User: A glutamate near the end of my target's chain faces a pair of arginines on a nanobody. The target is the cell filamentation protein Fic from Corynebacterium, or possibly one domain of it.

Target: MSVEHLLLIAREFCRLYRVRIVSFAALAAAAGASTASVEGIPIYGTRQESAAALENVLRAVPALNAKNEEFAHFCAQVYLSVTEVM

Starting nanobody: QVQLVESGGALVQPGGSLRLSCAASGFPPTIFAMRWYRQAPGKEREWVAGMNLILGLTSYEDSVKGRFTISRDDARNTVYLQMNSLKPEDTAVYYCNVRTNGDYWGQGTQVTVSS

Computed backbone of the complex, before any changes:
């Protein structure tokens, strides 16, 4: 998940649930965790593991003024839904 | 309660254009994707195009790339399929689909490409 995509998701969530982004650093950290690698080797082998990493960071490091639990779950669902276009 | 309504199907000549609409109602506000499928007589329903409504990402089946364009309105509850350079093999019933806690389908709209 790129930071740019996560920002789009955050903007939509904020519009729907009338909350605000209070930490762009938290968004960047969560996006980075979802694509994490060690010496060029991805840490997570599945989309489900990457989605869980994204969700866990967003729960631990709040990006919004409220509803961060719901936001973390929403981001994971959107991440996994990318293949649902088919 | 939950409803998908397709419209815009018609009879057109080869090389012609049509725009299909898919309107969704009764869904939760977080519909993530809307898809177009088609089914020709005697064939299985096949995926044509889809759009992730949150990320704006689109994907197309190879035979329609460059001819079909999926788009949405600003309200995010209607998706369009612009079909250009239509061929007789595009003749089918076109369905829209939403997947949330299950698959939801419209009733379909008939597209016929024939001289």

How do they meet?

Expert: The structures and binding outcomes here are all computed, and would take experiments to confirm. Numbering runs sequentially along each chain, without an antibody scheme.

That glutamate is E84, on a mostly helical site, and it forms salt bridges with binder R35 and R99. In CDR1, F32 rests against target F74, Q77, V78 and S81. In CDR2, I54 and L55 cover a patch around target I9 and V78, while N52 hydrogen-bonds to target S81. Framework W47 lies against target V85 and M86.

User: Binder T30 rests on target F74. Is the T30D variant a poorer binder than the starting design?

Expert: No, it is predicted to be about equivalent. D30 leaves F74 and only grazes target L16 and Y17. Binder I54 picks up F74, while R35 loses some contact with target E84 and V85. These shifts may roughly cancel, and the edit is not kept.

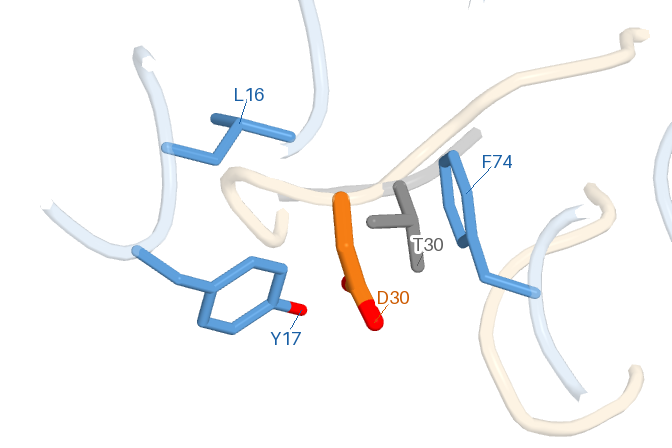
T30D near target L16, Y17 and F74, with the old side chain gray, the new one orange and target residues blue. Here and below, any dashes link polar atoms that lie close in one sampled model; some don't hold up in repeat predictions, and the text doesn't count them.

User: Binder T58, in CDR2, has no lasting contact with the target. Can you tell me if T58I makes a weaker binder?

Expert: Yes, a far weaker one in the predictions, with no reliable placement on the target. The contacts don't explain this, and T58 stays.

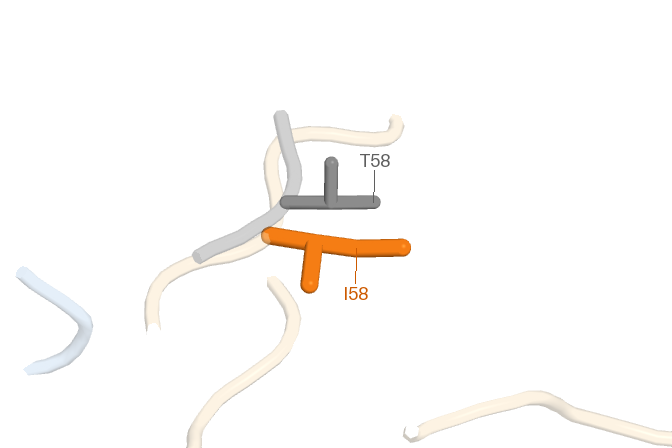
T58I, with no target residue close enough to be drawn.

User: Besides its salt bridge, binder R35 lies against target E84 and V85 and hydrogen-bonds to the backbone of E84 and M86. Could R35Y cost some grip?

Expert: Yes, the predicted grip loosens, and the variant has no clear binding position. Tyrosine is uncharged, so losing the pairing with E84 is a likely cause.

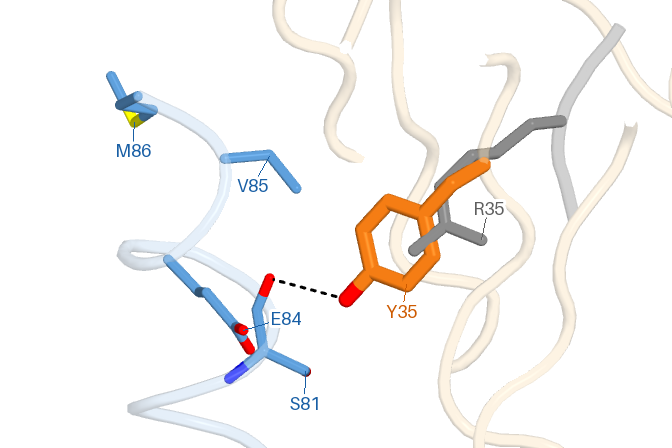
R35Y beside target S81, E84, V85 and M86.

User: F32L shrinks the binder side chain on target F74, Q77, V78 and S81, and T58I changes one without steady contacts. Does a variant with both bind less well than the start?

Expert: Yes, it is expected to bind less well, and its position is too uncertain to read contacts from. T58I alone is already harmful here, so F32L cannot be singled out. The start remains the best design so far.

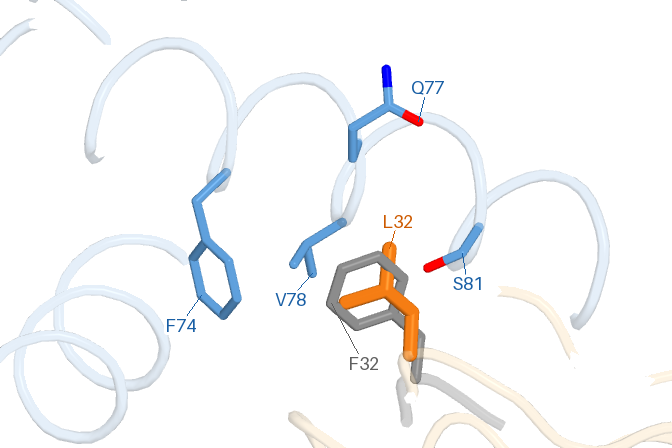
F32L among target F74, Q77, V78 and S81.

User: In CDR2, G50 grazes target V85, N52 bonds to target S81, and L55 covers target H5, I9 and V78. Could G50I, N52W and L55M together weaken the interaction?

Expert: Yes, they are predicted to weaken it greatly, and no dependable complex emerges. Added bulk at 50 and 52 may crowd the interface and break the bond to S81, but the edits aren't separated. None is kept.

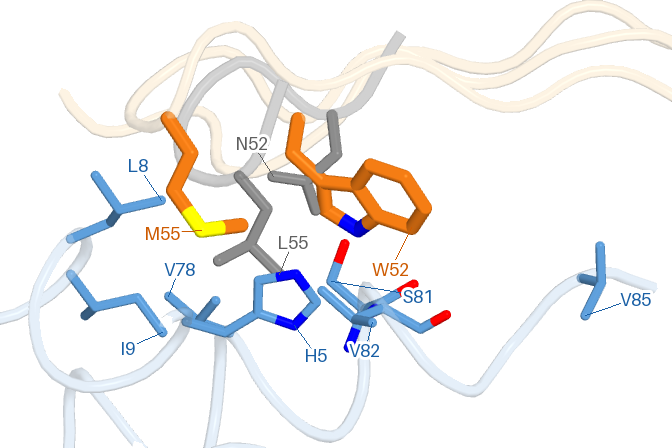
L55M and N52W with target H5, L8, I9, V78, S81, V82 and V85.

User: Neither N101 nor D103, in CDR3, touches the target steadily. Is the variant with N101D and D103N a poorer binder?

Expert: No, it is a better binder in the predictions, and both edits carry forward. D101 hydrogen-bonds to target H73, and binder R99 to target Q77. Binder N52 and I54 gain contact with target V82 and F74 respectively, although F32 loses target S81 and R35 loses some contact with E84. Moving the negative charge along the loop may position CDR3 better, but neither edit can take the credit alone.

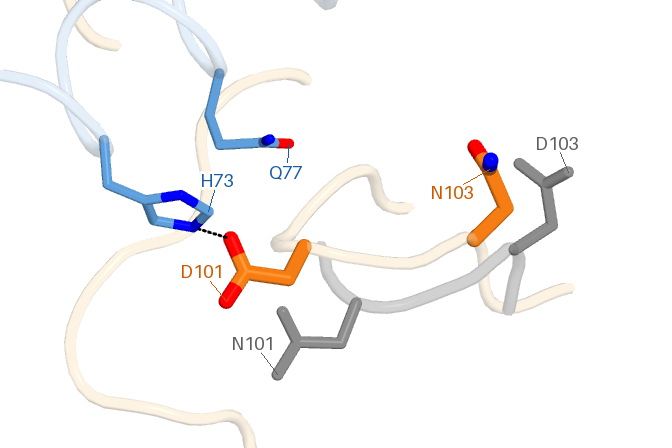
N101D and D103N near target H73 and Q77, with the old binder laid onto the new pose.

User: Binder F32 now lies on target F74, Q77 and V78, while P29 and G102 make no steady contact. Does a variant with P29S, F32L and G102T bind less well than the best design so far?

Expert: No, it is computed to bind better, and all three edits stay. L32 keeps the same partners, S29 and T102 still lack steady contacts, and binder T30 gains a hydrogen bond to target Y17. The patch apparently doesn't need an aromatic ring at 32. CDR1 may settle more favorably, though which edit matters is unresolved.

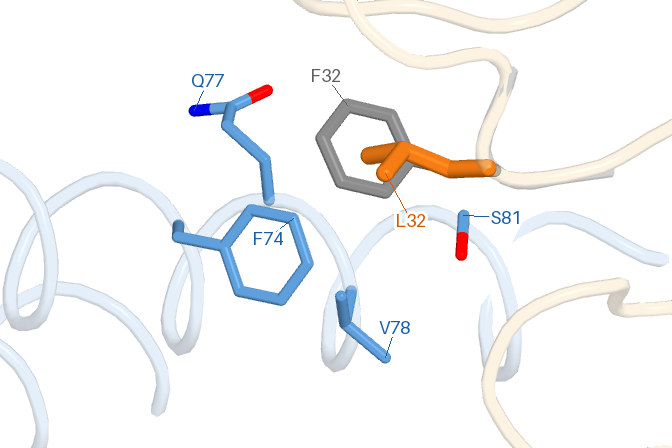
F32L against target F74, Q77, V78 and S81.

User: In this design, binder D101 only brushes target H73 and Q77. Could D101H weaken the interaction?

Expert: Yes, the prediction is a much weaker interaction, so D101 stays. H101 finds no steady partner, and binder T30 loses its bond to Y17. Binder W47 shifts from target V85 toward V82 and T83, and binder A33 meets target S81. Those distant changes suggest that the aspartate helps set the whole binder's position despite its light contact.

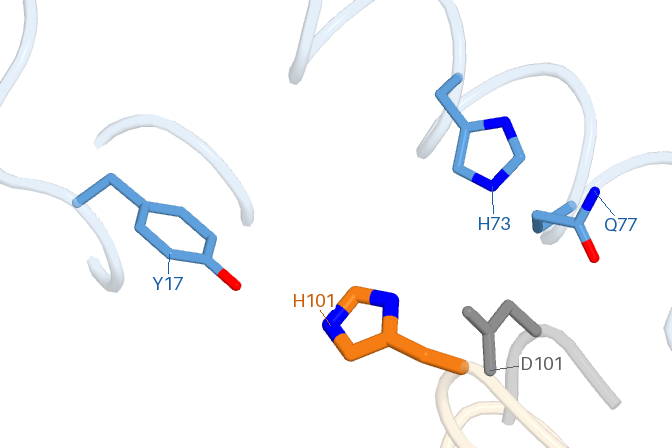
D101H near target Y17, H73 and Q77.

User: Binder L32 touches target F74, Q77 and V78; I54 touches target I9, E12, F74 and V78; and L55 touches target H5, L8, I9 and V78. Is the variant with L32T, I54V and L55N a poorer binder?

Expert: Yes, it is predicted to be far poorer, with no trustworthy binding position. Smaller or more polar side chains probably cover this largely hydrophobic surface badly, though each edit's share is unknown.

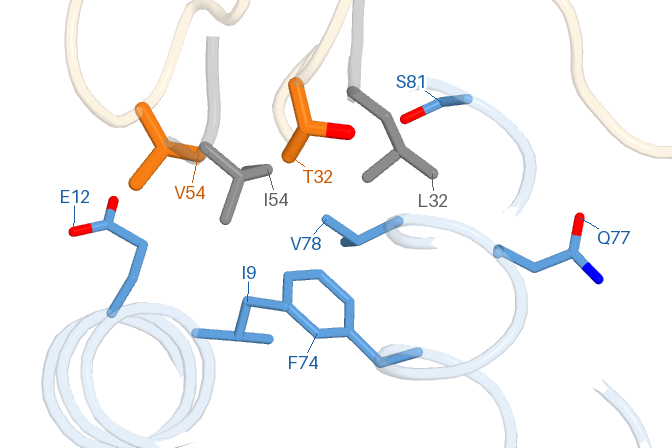
L32T and I54V with target I9, E12, F74, Q77, V78 and S81, the variant laid onto the earlier design's pose.

User: Binder T58 still has no steady partner. I wonder whether T58I makes a weaker binder when applied to the best design so far.

Expert: Not weaker; it is predicted to be stronger, in fact, and the edit is kept. I58 has no steady target contact either, but binder L32 now reaches target S81, and R35 settles against target E84 and V85. The effect is probably indirect. Since the same edit is very damaging in the starting design, its value seems to depend on the surrounding sequence.

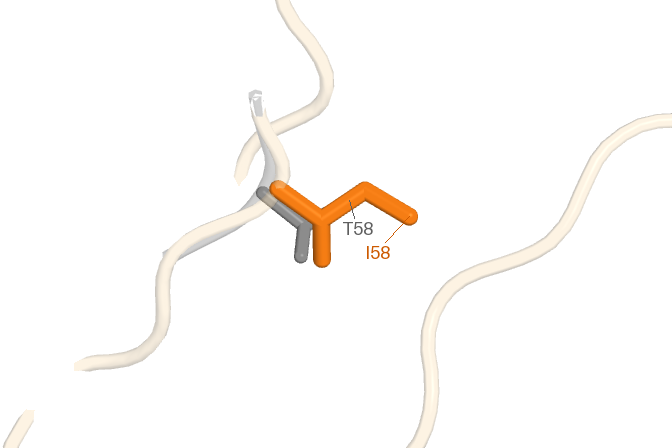
T58I, with no target residue near enough to appear.

User: Binder L32 sits on target F74, Q77, V78 and S81, R99 bonds to target Q77 and E84, and N103 grazes E84. Could L32P, R99K and N103D cost some grip?

Expert: Yes, the modelled grip loosens sharply, leaving no clear arrangement of the pair. Proline may distort CDR1, lysine lacks arginine's broad hydrogen-bonding head, and aspartate may repel E84. Any of these could contribute, and none is kept.

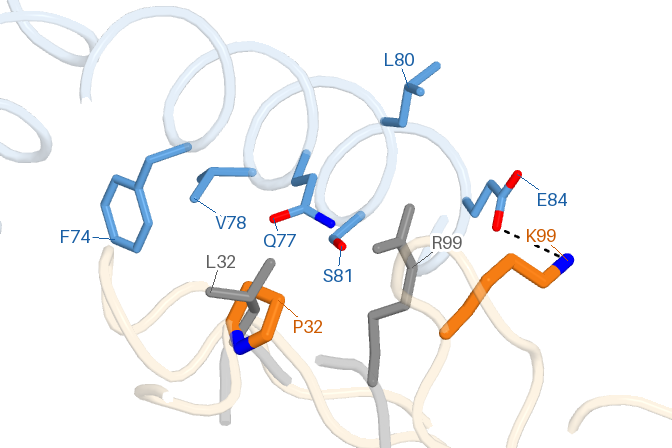
L32P and R99K with target F74, Q77, V78, L80, S81 and E84.

User: Take binder R99 alone, with its hydrogen bond to Q77 and salt bridge to E84. Does the R99H variant bind less well?

Expert: Yes, far less well by prediction. H99 rests on target S81 and makes neither interaction, and binder T30 loses Y17. Histidine is probably too short and too seldom charged to replace arginine here.

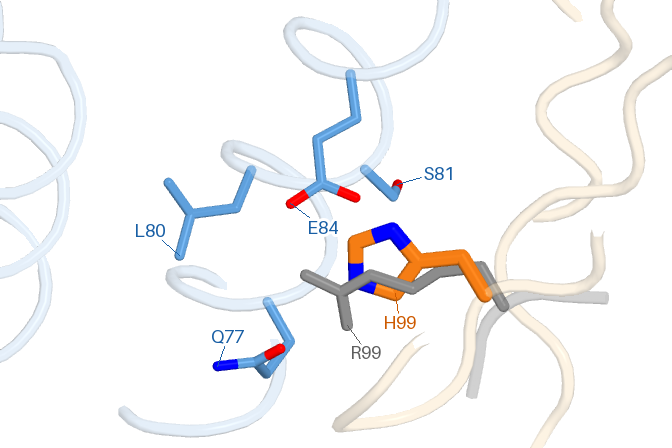
R99H among target Q77, L80, S81 and E84.

User: Binder N103 only skims target E84. Could N103S weaken the interaction?

Expert: Unlikely; it is expected to stay similar. S103 has no lasting target contact, suggesting that the light touch on E84 adds little. The design keeps N103.

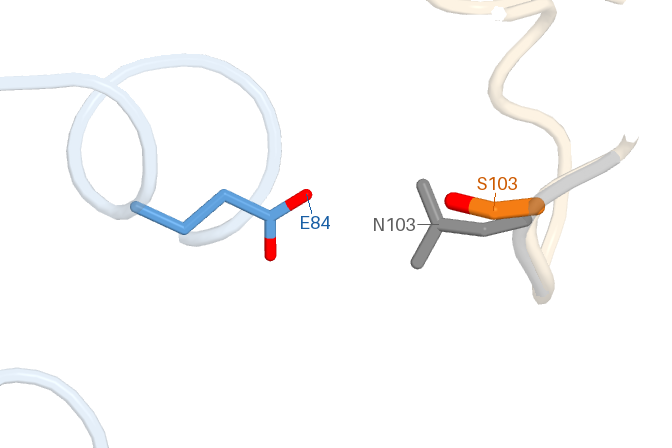
N103S near target E84.

User: Binder R35 now hydrogen-bonds to the backbone of target S81, lies against E84 and V85, and retains its salt bridge. Is the R35I variant a poorer binder?

Expert: Yes, it is computed to be much poorer. I35 still touches E84 but cannot pair with its charge. Binder W47 gains hydrogen bonds to the backbone of target E84 and V85, while T30 loses Y17. As with tyrosine, the missing positive charge is a likely cause, and R35 stays.

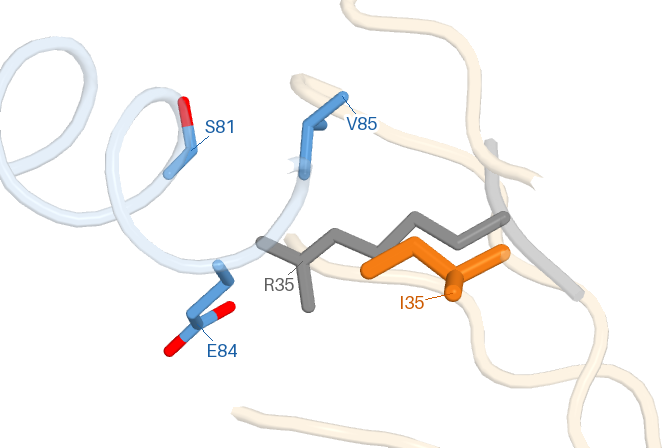
R35I beside target S81, E84 and V85.

User: R99N puts a neutral amide where the binder's arginine links target Q77 and E84. Can you tell me if that makes a weaker binder?

Expert: Yes, it is predicted to be weaker, so R99 stays. N99 gives up both partners and hydrogen-bonds to target S81, as does R35. Binder N52 loses its own bond to S81, T30 loses Y17, and R35 packs less closely against E84. The new bonds apparently don't make up for arginine's reach and charge.

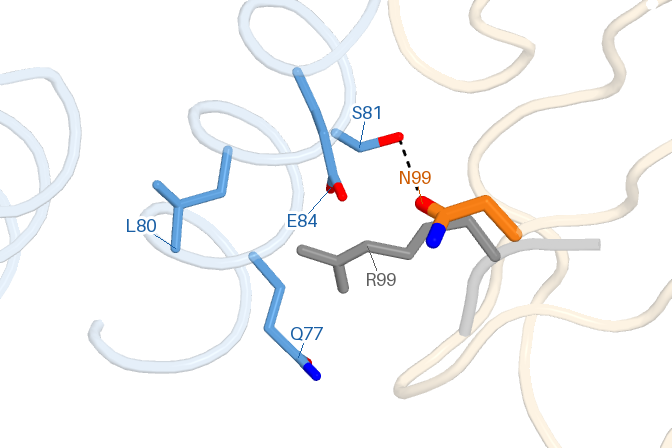
R99N among target Q77, L80, S81 and E84.

User: Binder I54 and L55 together cover target H5, L8, I9, E12, F74 and V78. Could I54V with L55W cost some grip?

Expert: Yes, the predicted grip is far looser, and the variant cannot be placed reliably. Both residues remain hydrophobic, so shape probably matters too: valine may leave a gap, or tryptophan may not fit. Neither edit is kept.

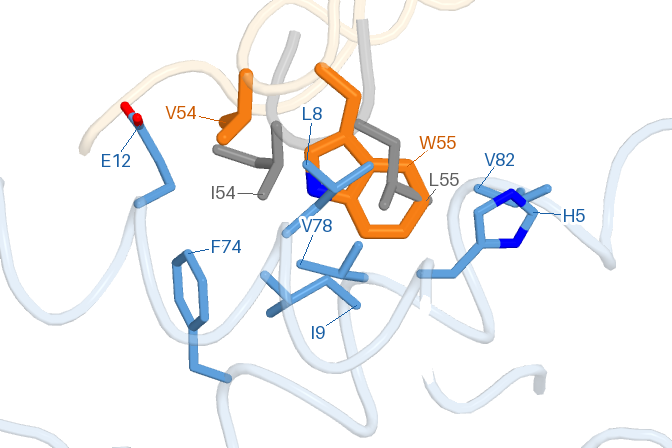
L55W and I54V with target H5, L8, I9, E12, F74, V78 and V82, the variant laid onto the earlier design's pose.

User: Which design comes out best overall?

Expert: The one carrying P29S, F32L, T58I, N101D, G102T and D103N. It is predicted to bind far better than the start, with a well-defined interface.

Its sequence: QVQLVESGGALVQPGGSLRLSCAASGFPSTILAMRWYRQAPGKEREWVAGMNLILGLISYEDSVKGRFTISRDDARNTVYLQMNSLKPEDTAVYYCNVRTDTNYWGQGTQVTVSS

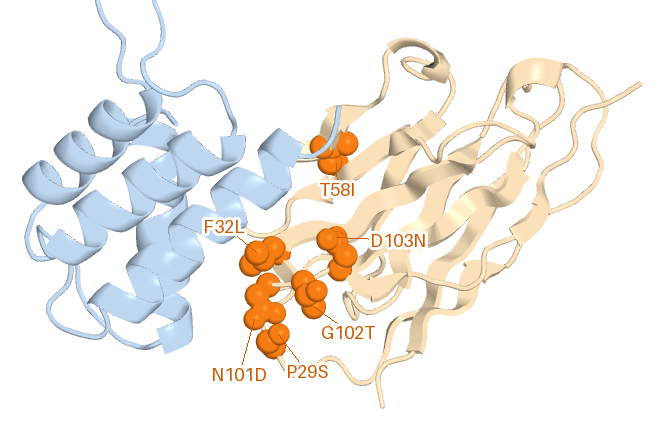
The whole final complex, with the target pale blue, the binder pale orange and side chains that differ from the start as orange spheres.

User: What does this target want from a binder?

Expert: The predictions favor arginines at binder positions 35 and 99, both paired with target E84. They favor medium-sized hydrophobic side chains, L32, I54 and L55, over the surface around target I9, F74 and V78, although that evidence comes from combined edits. Around this core, binder T30 and N52 hydrogen-bond to target Y17 and S81 respectively, and W47 rests on target V85. Aspartate is preferred to histidine at binder position 101, position 103 accepts asparagine or serine, and isoleucine at 58 helps only in the already edited background.

The predictions argue against replacing either arginine, and against combinations that add bulk to CDR2, make the hydrophobic core smaller and more polar, or include proline at 32.